Q: The target is an antibiotic biosynthesis monooxygenase from Gammaproteobacteria: MQILEGLEAPYYAVIFSARASADQTDYETTIGRMLELVADMPGFLGVESAHDESGEVVVSYWRDEDAILGWKRHVEHRAAQQRGRAQWYDAYAVRVARVERSYTFFAASG

The starting design is a 77-residue minibinder: SETLPDLLVRLLREVKDVESDDEFERFRQRARREFEEVVRRRGGEPTAQDRRLFNLAMFLAGLIFAALQAARRAAQQ

Modelled complex:
Amino acid sequence: MQILEGLEAPYYAVIFSARASADQTDYETTIGRMLELVADMPGFLGVESAHDESGEVVVSYWRDEDAILGWKRHVEHRAAQQRGRAQWYDAYAVRVARVERSYTFFAASG
Amino acid sequence: SETLPDLLVRLLREVKDVESDDEFERFRQRARREFEEVVRRRGGEPTAQDRRLFNLAMFLAGLIFAALQAARRAAQQ
Repeated sequence: MQILEGLEAPYYAVIFSARASADQTDYETTIGRMLELVADMPGFLGVESAHDESGEVVVSYWRDEDAILGWKRHVEHRAAQQRGRAQWYDAYAVRVARVERSYTFFAASG
Repeated sequence: SETLPDLLVRLLREVKDVESDDEFERFRQRARREFEEVVRRRGGEPTAQDRRLFNLAMFLAGLIFAALQAARRAAQQ
């Protein structure tokens, strides 16, 4: 996983967490292809992700809440519509956070 | 025939042209139907990994839609 550099607070993180299947085929390649399509979006600052046999975490970073506000409204609308439906989604969580402070550390090369 | 990874990438490209909330709801419904059809043509039922990839794709589609919608509103001021 590459660690993003140069992000100046404040900014917003949208965190997607999901359980994994036991079997992975082309999973990492497919996620990479999908994340490339987010990279050019207005307000996008970067993405960090990790996955293993237990699940995945994808954290996208955005300059301000306005870039993601419409998505938040759609999530709330969807939750109201999902009442009474059978599970057509796997378990996952989405969280939105405002990052007030951050720092990075890189050990010397070698 | 179209594979699941190719479908998901195509949907993420197409969502960039979706402009209204009503269009986005129709987009999500179409995306689900196409997901089910691709899995059906492959044979068998959707696996947990198939559903996980689809859920991630729809999450990303929502972010793309919201970011572009916000940018369009800003441009109208």

Where do they meet?

A: Binder helix 3 lies against a hydrophobic surface that includes target V14, F16, M34, W62 and W71. Helix 1 runs along target T30 to M41, and helix 2 sits near target H74 and R78. All structures and binding effects here come from computation rather than measurement.

Q: With that as the working design, do R52N, L60R and A66D make a better binder?

A: No, a far worse one is predicted. In helix 3, R52 makes a salt bridge with target E56, L60 rests on target M34, L35 and V38, and A66 fits against target I68, G70 and W71. The variant cannot be placed reliably, so its contacts are unknown, but charges at two nonpolar sites are a plausible cause.

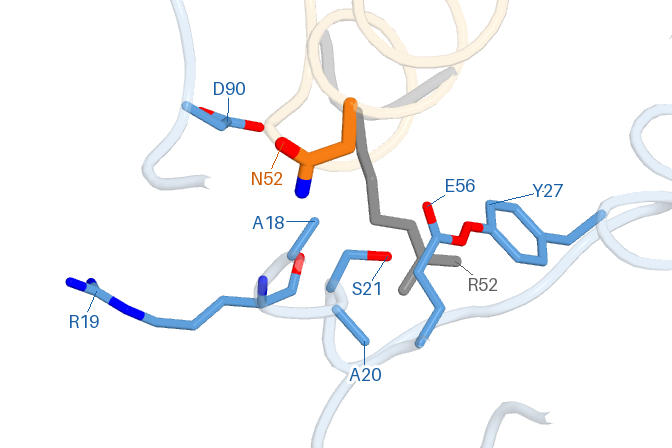
R52N laid onto the earlier pose near target Y27, E56 and D90, with the old side chain gray, the new orange and target residues blue. The close-ups each come from a single predicted structure, whose polar contacts are dashed; a bond that most other predictions lack is treated as absent in the text.

Q: Is the variant with L8I, V9T and F54W an improvement?

A: No, it is a predicted step backward. In helix 1, I8 still meets target M34, but the more polar T9 only grazes target R33, which valine leans on. W54 brushes target R78 and Y89, where phenylalanine has no lasting contact. Looser helix 1 packing may contribute.

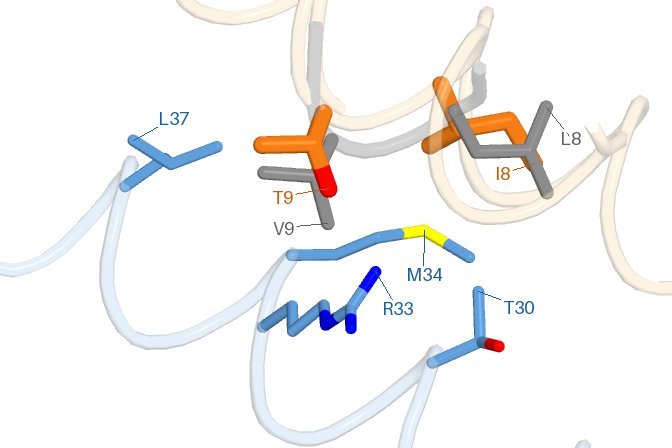
V9T and L8I beside target R33, M34 and L37.

Q: If the working design acquires R32V, which way does binding move?

A: Probably nowhere; the prediction stays flat. This helix 2 position trades a faint contact with target W88 for one with target Y89, so little seems to depend on it here.

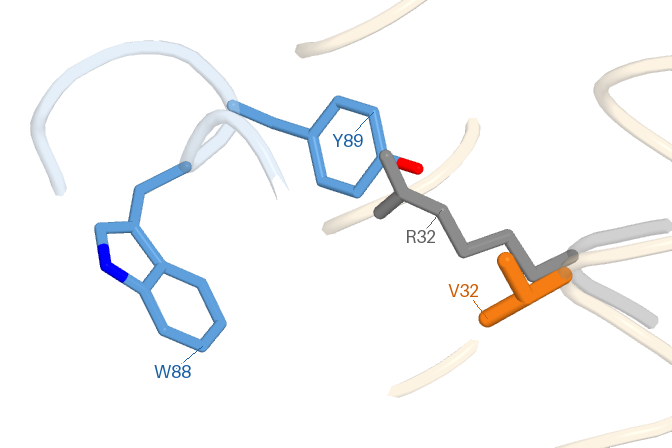
R32V near target W88 and Y89.

Q: Rank R51K, L60M and L63T together against the working design: which binds more strongly?

A: The working design, by prediction. L63 touches target V14, W62 and W71, while the smaller, polar threonine keeps only W62. M60 loses target V38, and K51 trades a salt bridge with target D90 for contacts with target Q87 and W88. Poorer hydrophobic filling is a likely reason.

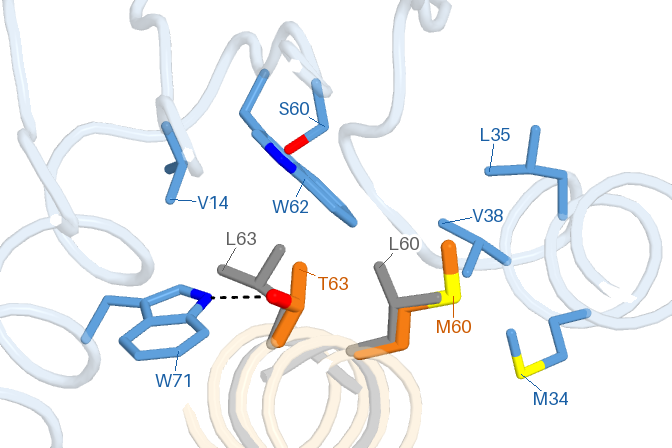
L63T and L60M among target V14, M34, V38, W62 and W71.

Q: Does L8M make a better binder?

A: No, it is predicted to be no different. Methionine touches target M34 more lightly than leucine does, while binder L53 picks up that residue, perhaps compensating.

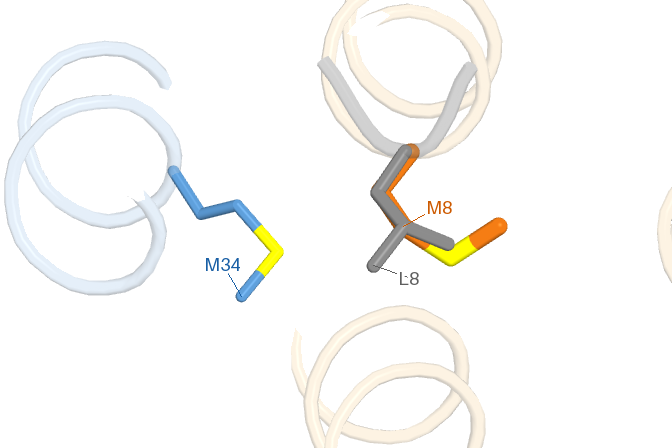
L8M beside target M34.

Q: Is the variant with G62A, L63I and A71Q an improvement?

A: No, it is computed to be a step backward. Position 62 stays at the fringe of target W71, and position 71 stays on target P42. I63 loses leucine's contact with target V14, which suggests that shape matters here as well as hydrophobicity.

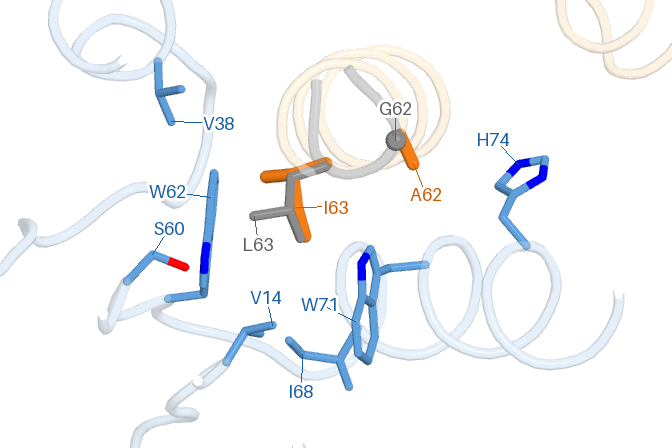
L63I and G62A near target V14, W62, W71 and H74.

Q: Suppose it acquires L8F, R28D and L56F. Where does binding go?

A: Upward, the prediction says, and all three changes enter the working design. R28 sits near the like charge of target R78, whereas D28 forms a salt bridge with it. F56 keeps leucine's contacts with target F16, I31 and M34 and reaches target L35 and V58 too. F8 only skims target M34. Better charge pairing and fuller packing are both plausible, but neither is isolated.

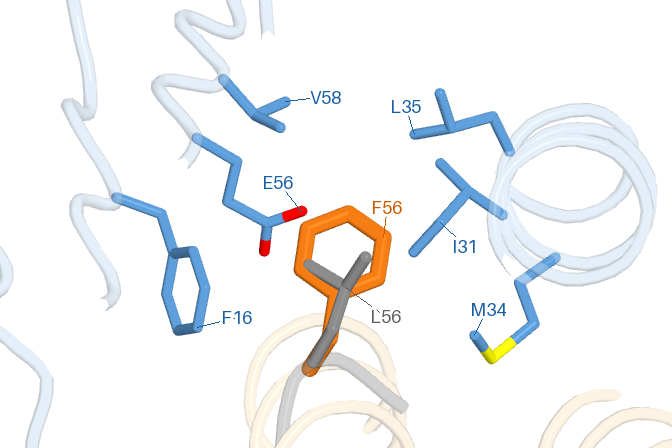
L56F among target F16, I31, M34, L35 and V58.

Q: Which binds more strongly, that design or a variant adding P5T, E25L and R52E?

A: Neither; their predictions look equivalent. T5 adds a hydrogen bond to proline's contact with target T30, while L25 gives up hydrogen bonds to target H77 and Q81. E52 stays on target A20 and S21, but loses target Y27 and brings a like charge near target D90. Gains and losses may cancel.

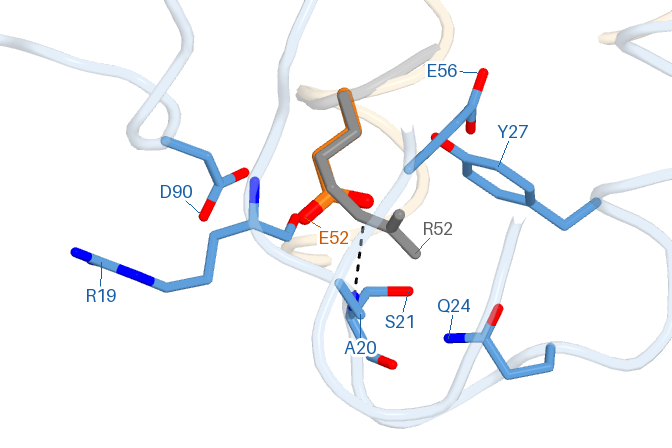
R52E near target A20, S21, Y27 and D90.

Q: Does R51I make the working design a better binder?

A: No, its computed binding is no different. Both side chains lie against target W88 and Y89, suggesting that a nonpolar surface serves here without the charge.

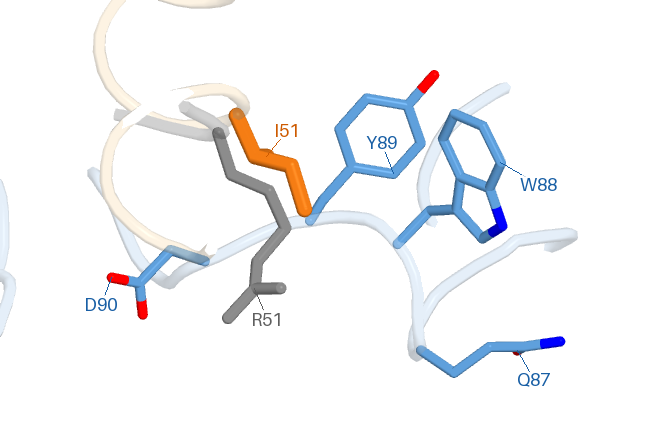
R51I beside target W88 and Y89.

Q: Is the D21F variant an improvement?

A: No, it is predicted to be on par. In helix 2, phenylalanine settles on target H74, which aspartate hardly reaches. Binder E36 loses its salt bridge with target R85, however, possibly offsetting that.

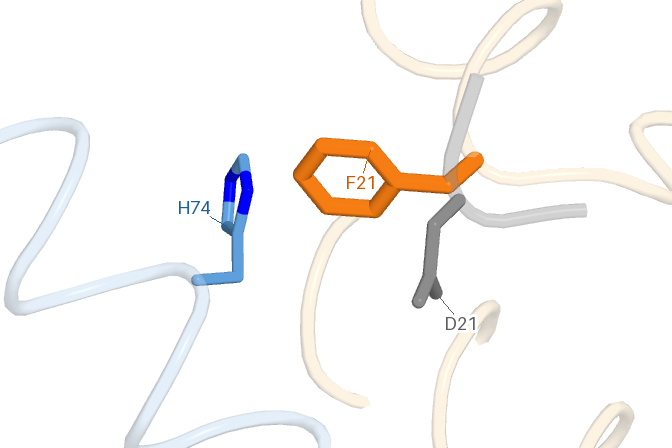
D21F beside target H74.

Q: With D28S, L68D and A70S, which direction would binding move?

A: Sharply downward, in the prediction. S28 loses the salt bridge with target R78. Late in helix 3, D68 nearly lets go of target M41 and P42, and S70 of target D66 and A67. A charge facing methionine and proline looks costly, though the three effects are not separated.

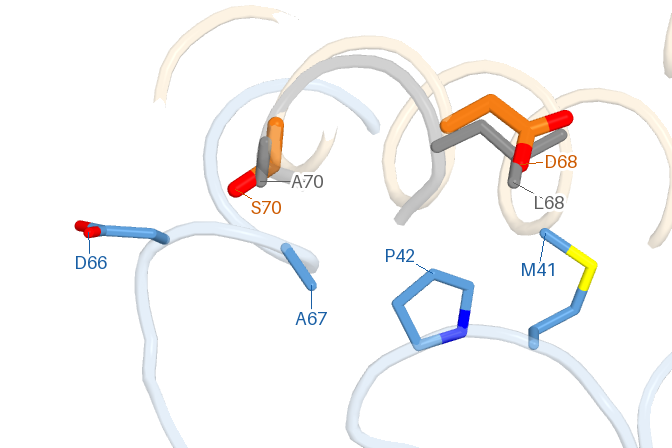
L68D and A70S near target M41, P42, D66 and A67.

Q: Rank Q49N against the working design: which is stronger?

A: The variant is predicted to be stronger, and it becomes the working design. At the start of helix 3, glutamine rests on target Y27. The shorter asparagine instead meets target D23 and Q24 and hydrogen-bonds to the backbone of target T25, so its reach seems better matched to this loop.

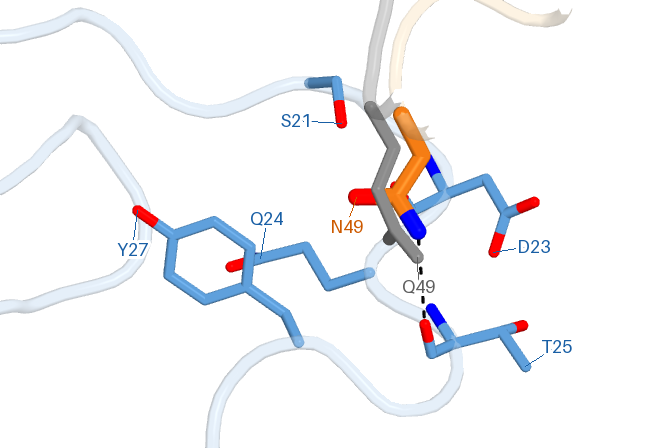
Q49N near target D23, Q24, T25 and Y27.

Q: Do D28E, L63V and Q69H make a better binder?

A: No, a worse one is expected. E28 keeps the charge but loses the salt bridge with target R78. V63 still touches target W62 and W71, though it may fill the space less well. Position 69 has no lasting contact either way.

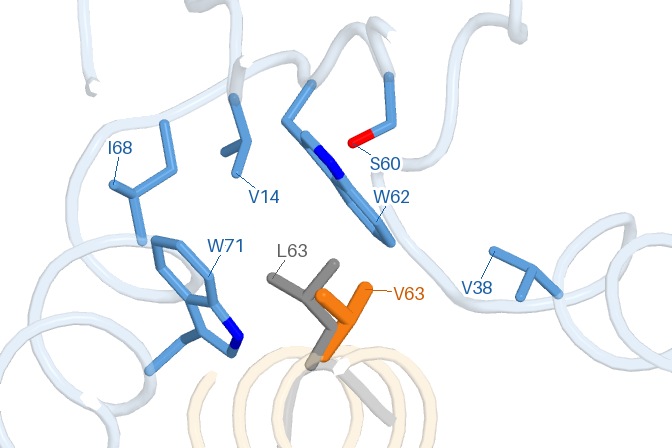
L63V among target V14, W62 and W71.

Q: Is the variant with P5E, L63Q and L68M an improvement?

A: No, it is a large predicted step backward. E5 gains a salt bridge with target R33, but M68 loses target P42. Q63 hydrogen-bonds to target S60, yet puts a polar amide in leucine's place against target W62 and W71. That bond may not repay the cost of removing the amide from water.

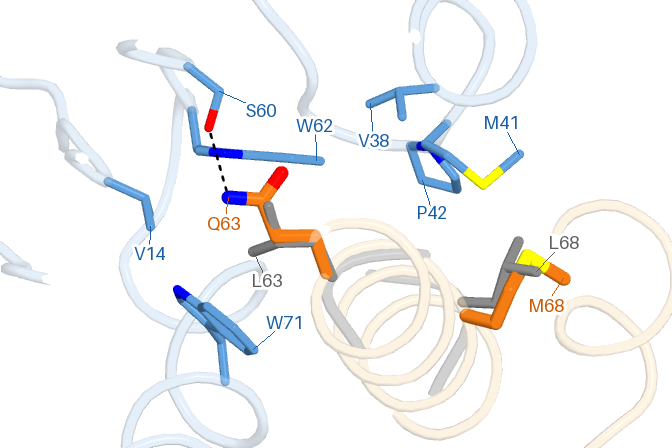
L63Q and L68M near target M41, P42, S60, W62 and W71.

Q: If the working design takes on V9I, L60F and F65Y, how does binding move?

A: Downward, most likely, as modelled. I9 adds target M34, F60 keeps target M34, L35 and V38, and Y65 stays on target H74, so these contacts do not explain it. Extra bulk may shift the fit, since binder K16 loses its bonds to target L37 and D40.

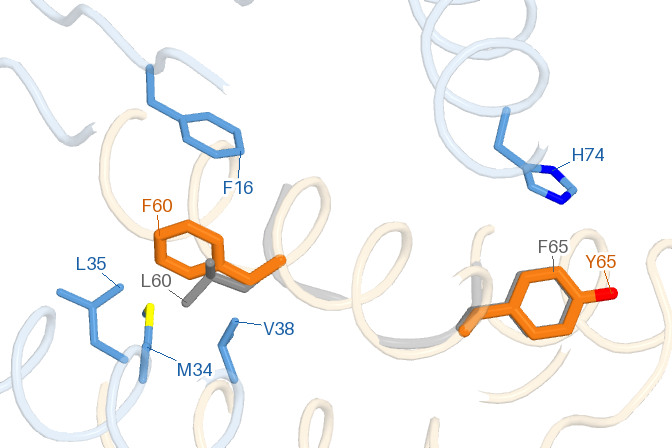
L60F and F65Y near target M34, L35, V38 and H74.

Q: Which is stronger, the working design or its variant with F24W, L53Q and F59M?

A: Neither; they are computed to be equivalent. Position 24 goes from brushing target R78 to hydrogen-bonding with target H74, while Q53 loses target I31. M59 gives up target V14 and V94 but keeps target F16 and W71, adding a backbone hydrogen bond to the latter. These trades may balance.

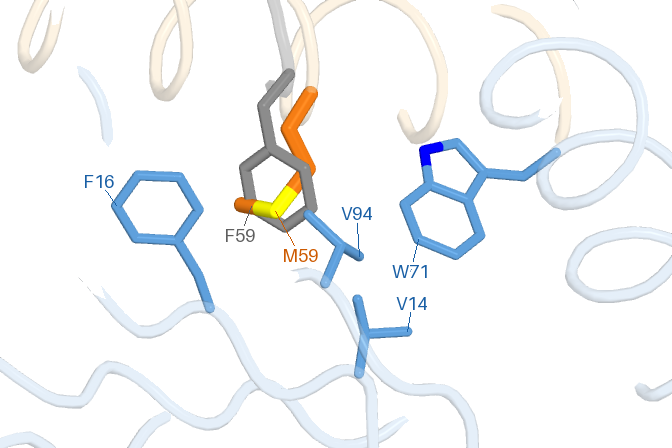
F59M among target V14, F16, W71 and V94.

Q: Do D28N, F54M and L68M make a better binder?

A: No, the prediction is no different. N28 loses the salt bridge with target R78, and M54 leaves target W88, while M68 covers target M41 and P42 as leucine does. That salt bridge therefore seems dispensable here.

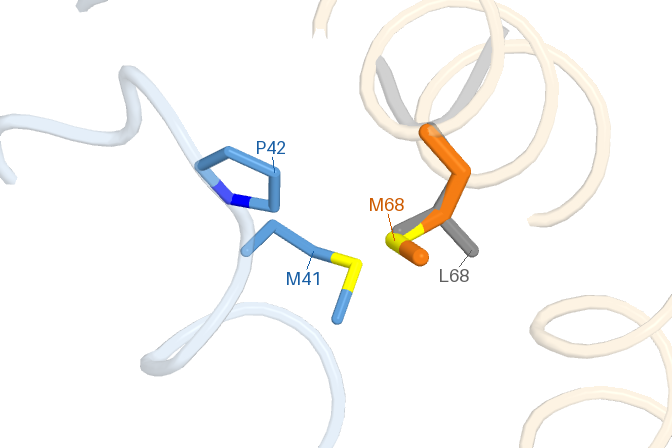
L68M beside target M41 and P42.

Q: Is the variant with R32V, R51I and N55Q an improvement?

A: Yes, a predicted improvement, and all three changes are kept. Position 32 goes from grazing target W88 to resting on target R85, and I51 adds target Y89 to its contact with target W88. Q55 loses a hydrogen bond to the backbone of target W88, keeps target Y92 and gains target Y89. R32V and R51I are each neutral in earlier designs, which points to N55Q or a combined effect on this aromatic patch.

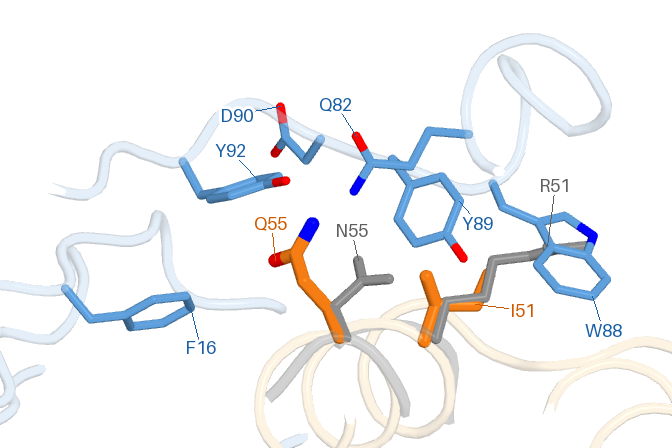
N55Q and R51I near target W88, Y89 and Y92.

Q: Which design comes out best overall?

A: The one carrying L8F, R28D, R32V, Q49N, R51I, N55Q and L56F, predicted to bind far better than the start: SETLPDLFVRLLREVKDVESDDEFERFDQRAVREFEEVVRRRGGEPTANDIRLFQFAMFLAGLIFAALQAARRAAQQ

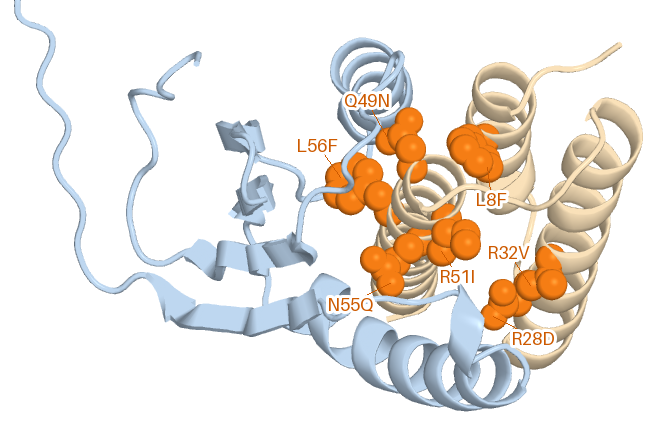
The whole final complex, with the target pale blue, the binder pale orange and side chains that differ from the start as orange spheres.

Q: What does this target want from a binder?

A: The predictions favor a hydrophobic face on helix 3: F56 and F59 around target F16, L60 on target M34, L35 and V38, L63 against target W62 and W71, and L68 on target M41 and P42. Methionine appears tolerable at 59 and 68. Every variant replacing L60 or L63 fares worse, though always alongside other changes.

Around that face, they favor asparagine at binder position 49 for the target's D23 to T25 loop, the only gain traced to a single change. I51 and Q55 appear to suit the target's W88, Y89 and Y92 patch, and aspartate or asparagine serves at 28, near target R78. They argue against charged or polar side chains at binder positions 60, 63, 66 and 68, and against assuming that extra bulk or another hydrogen bond means a better fit.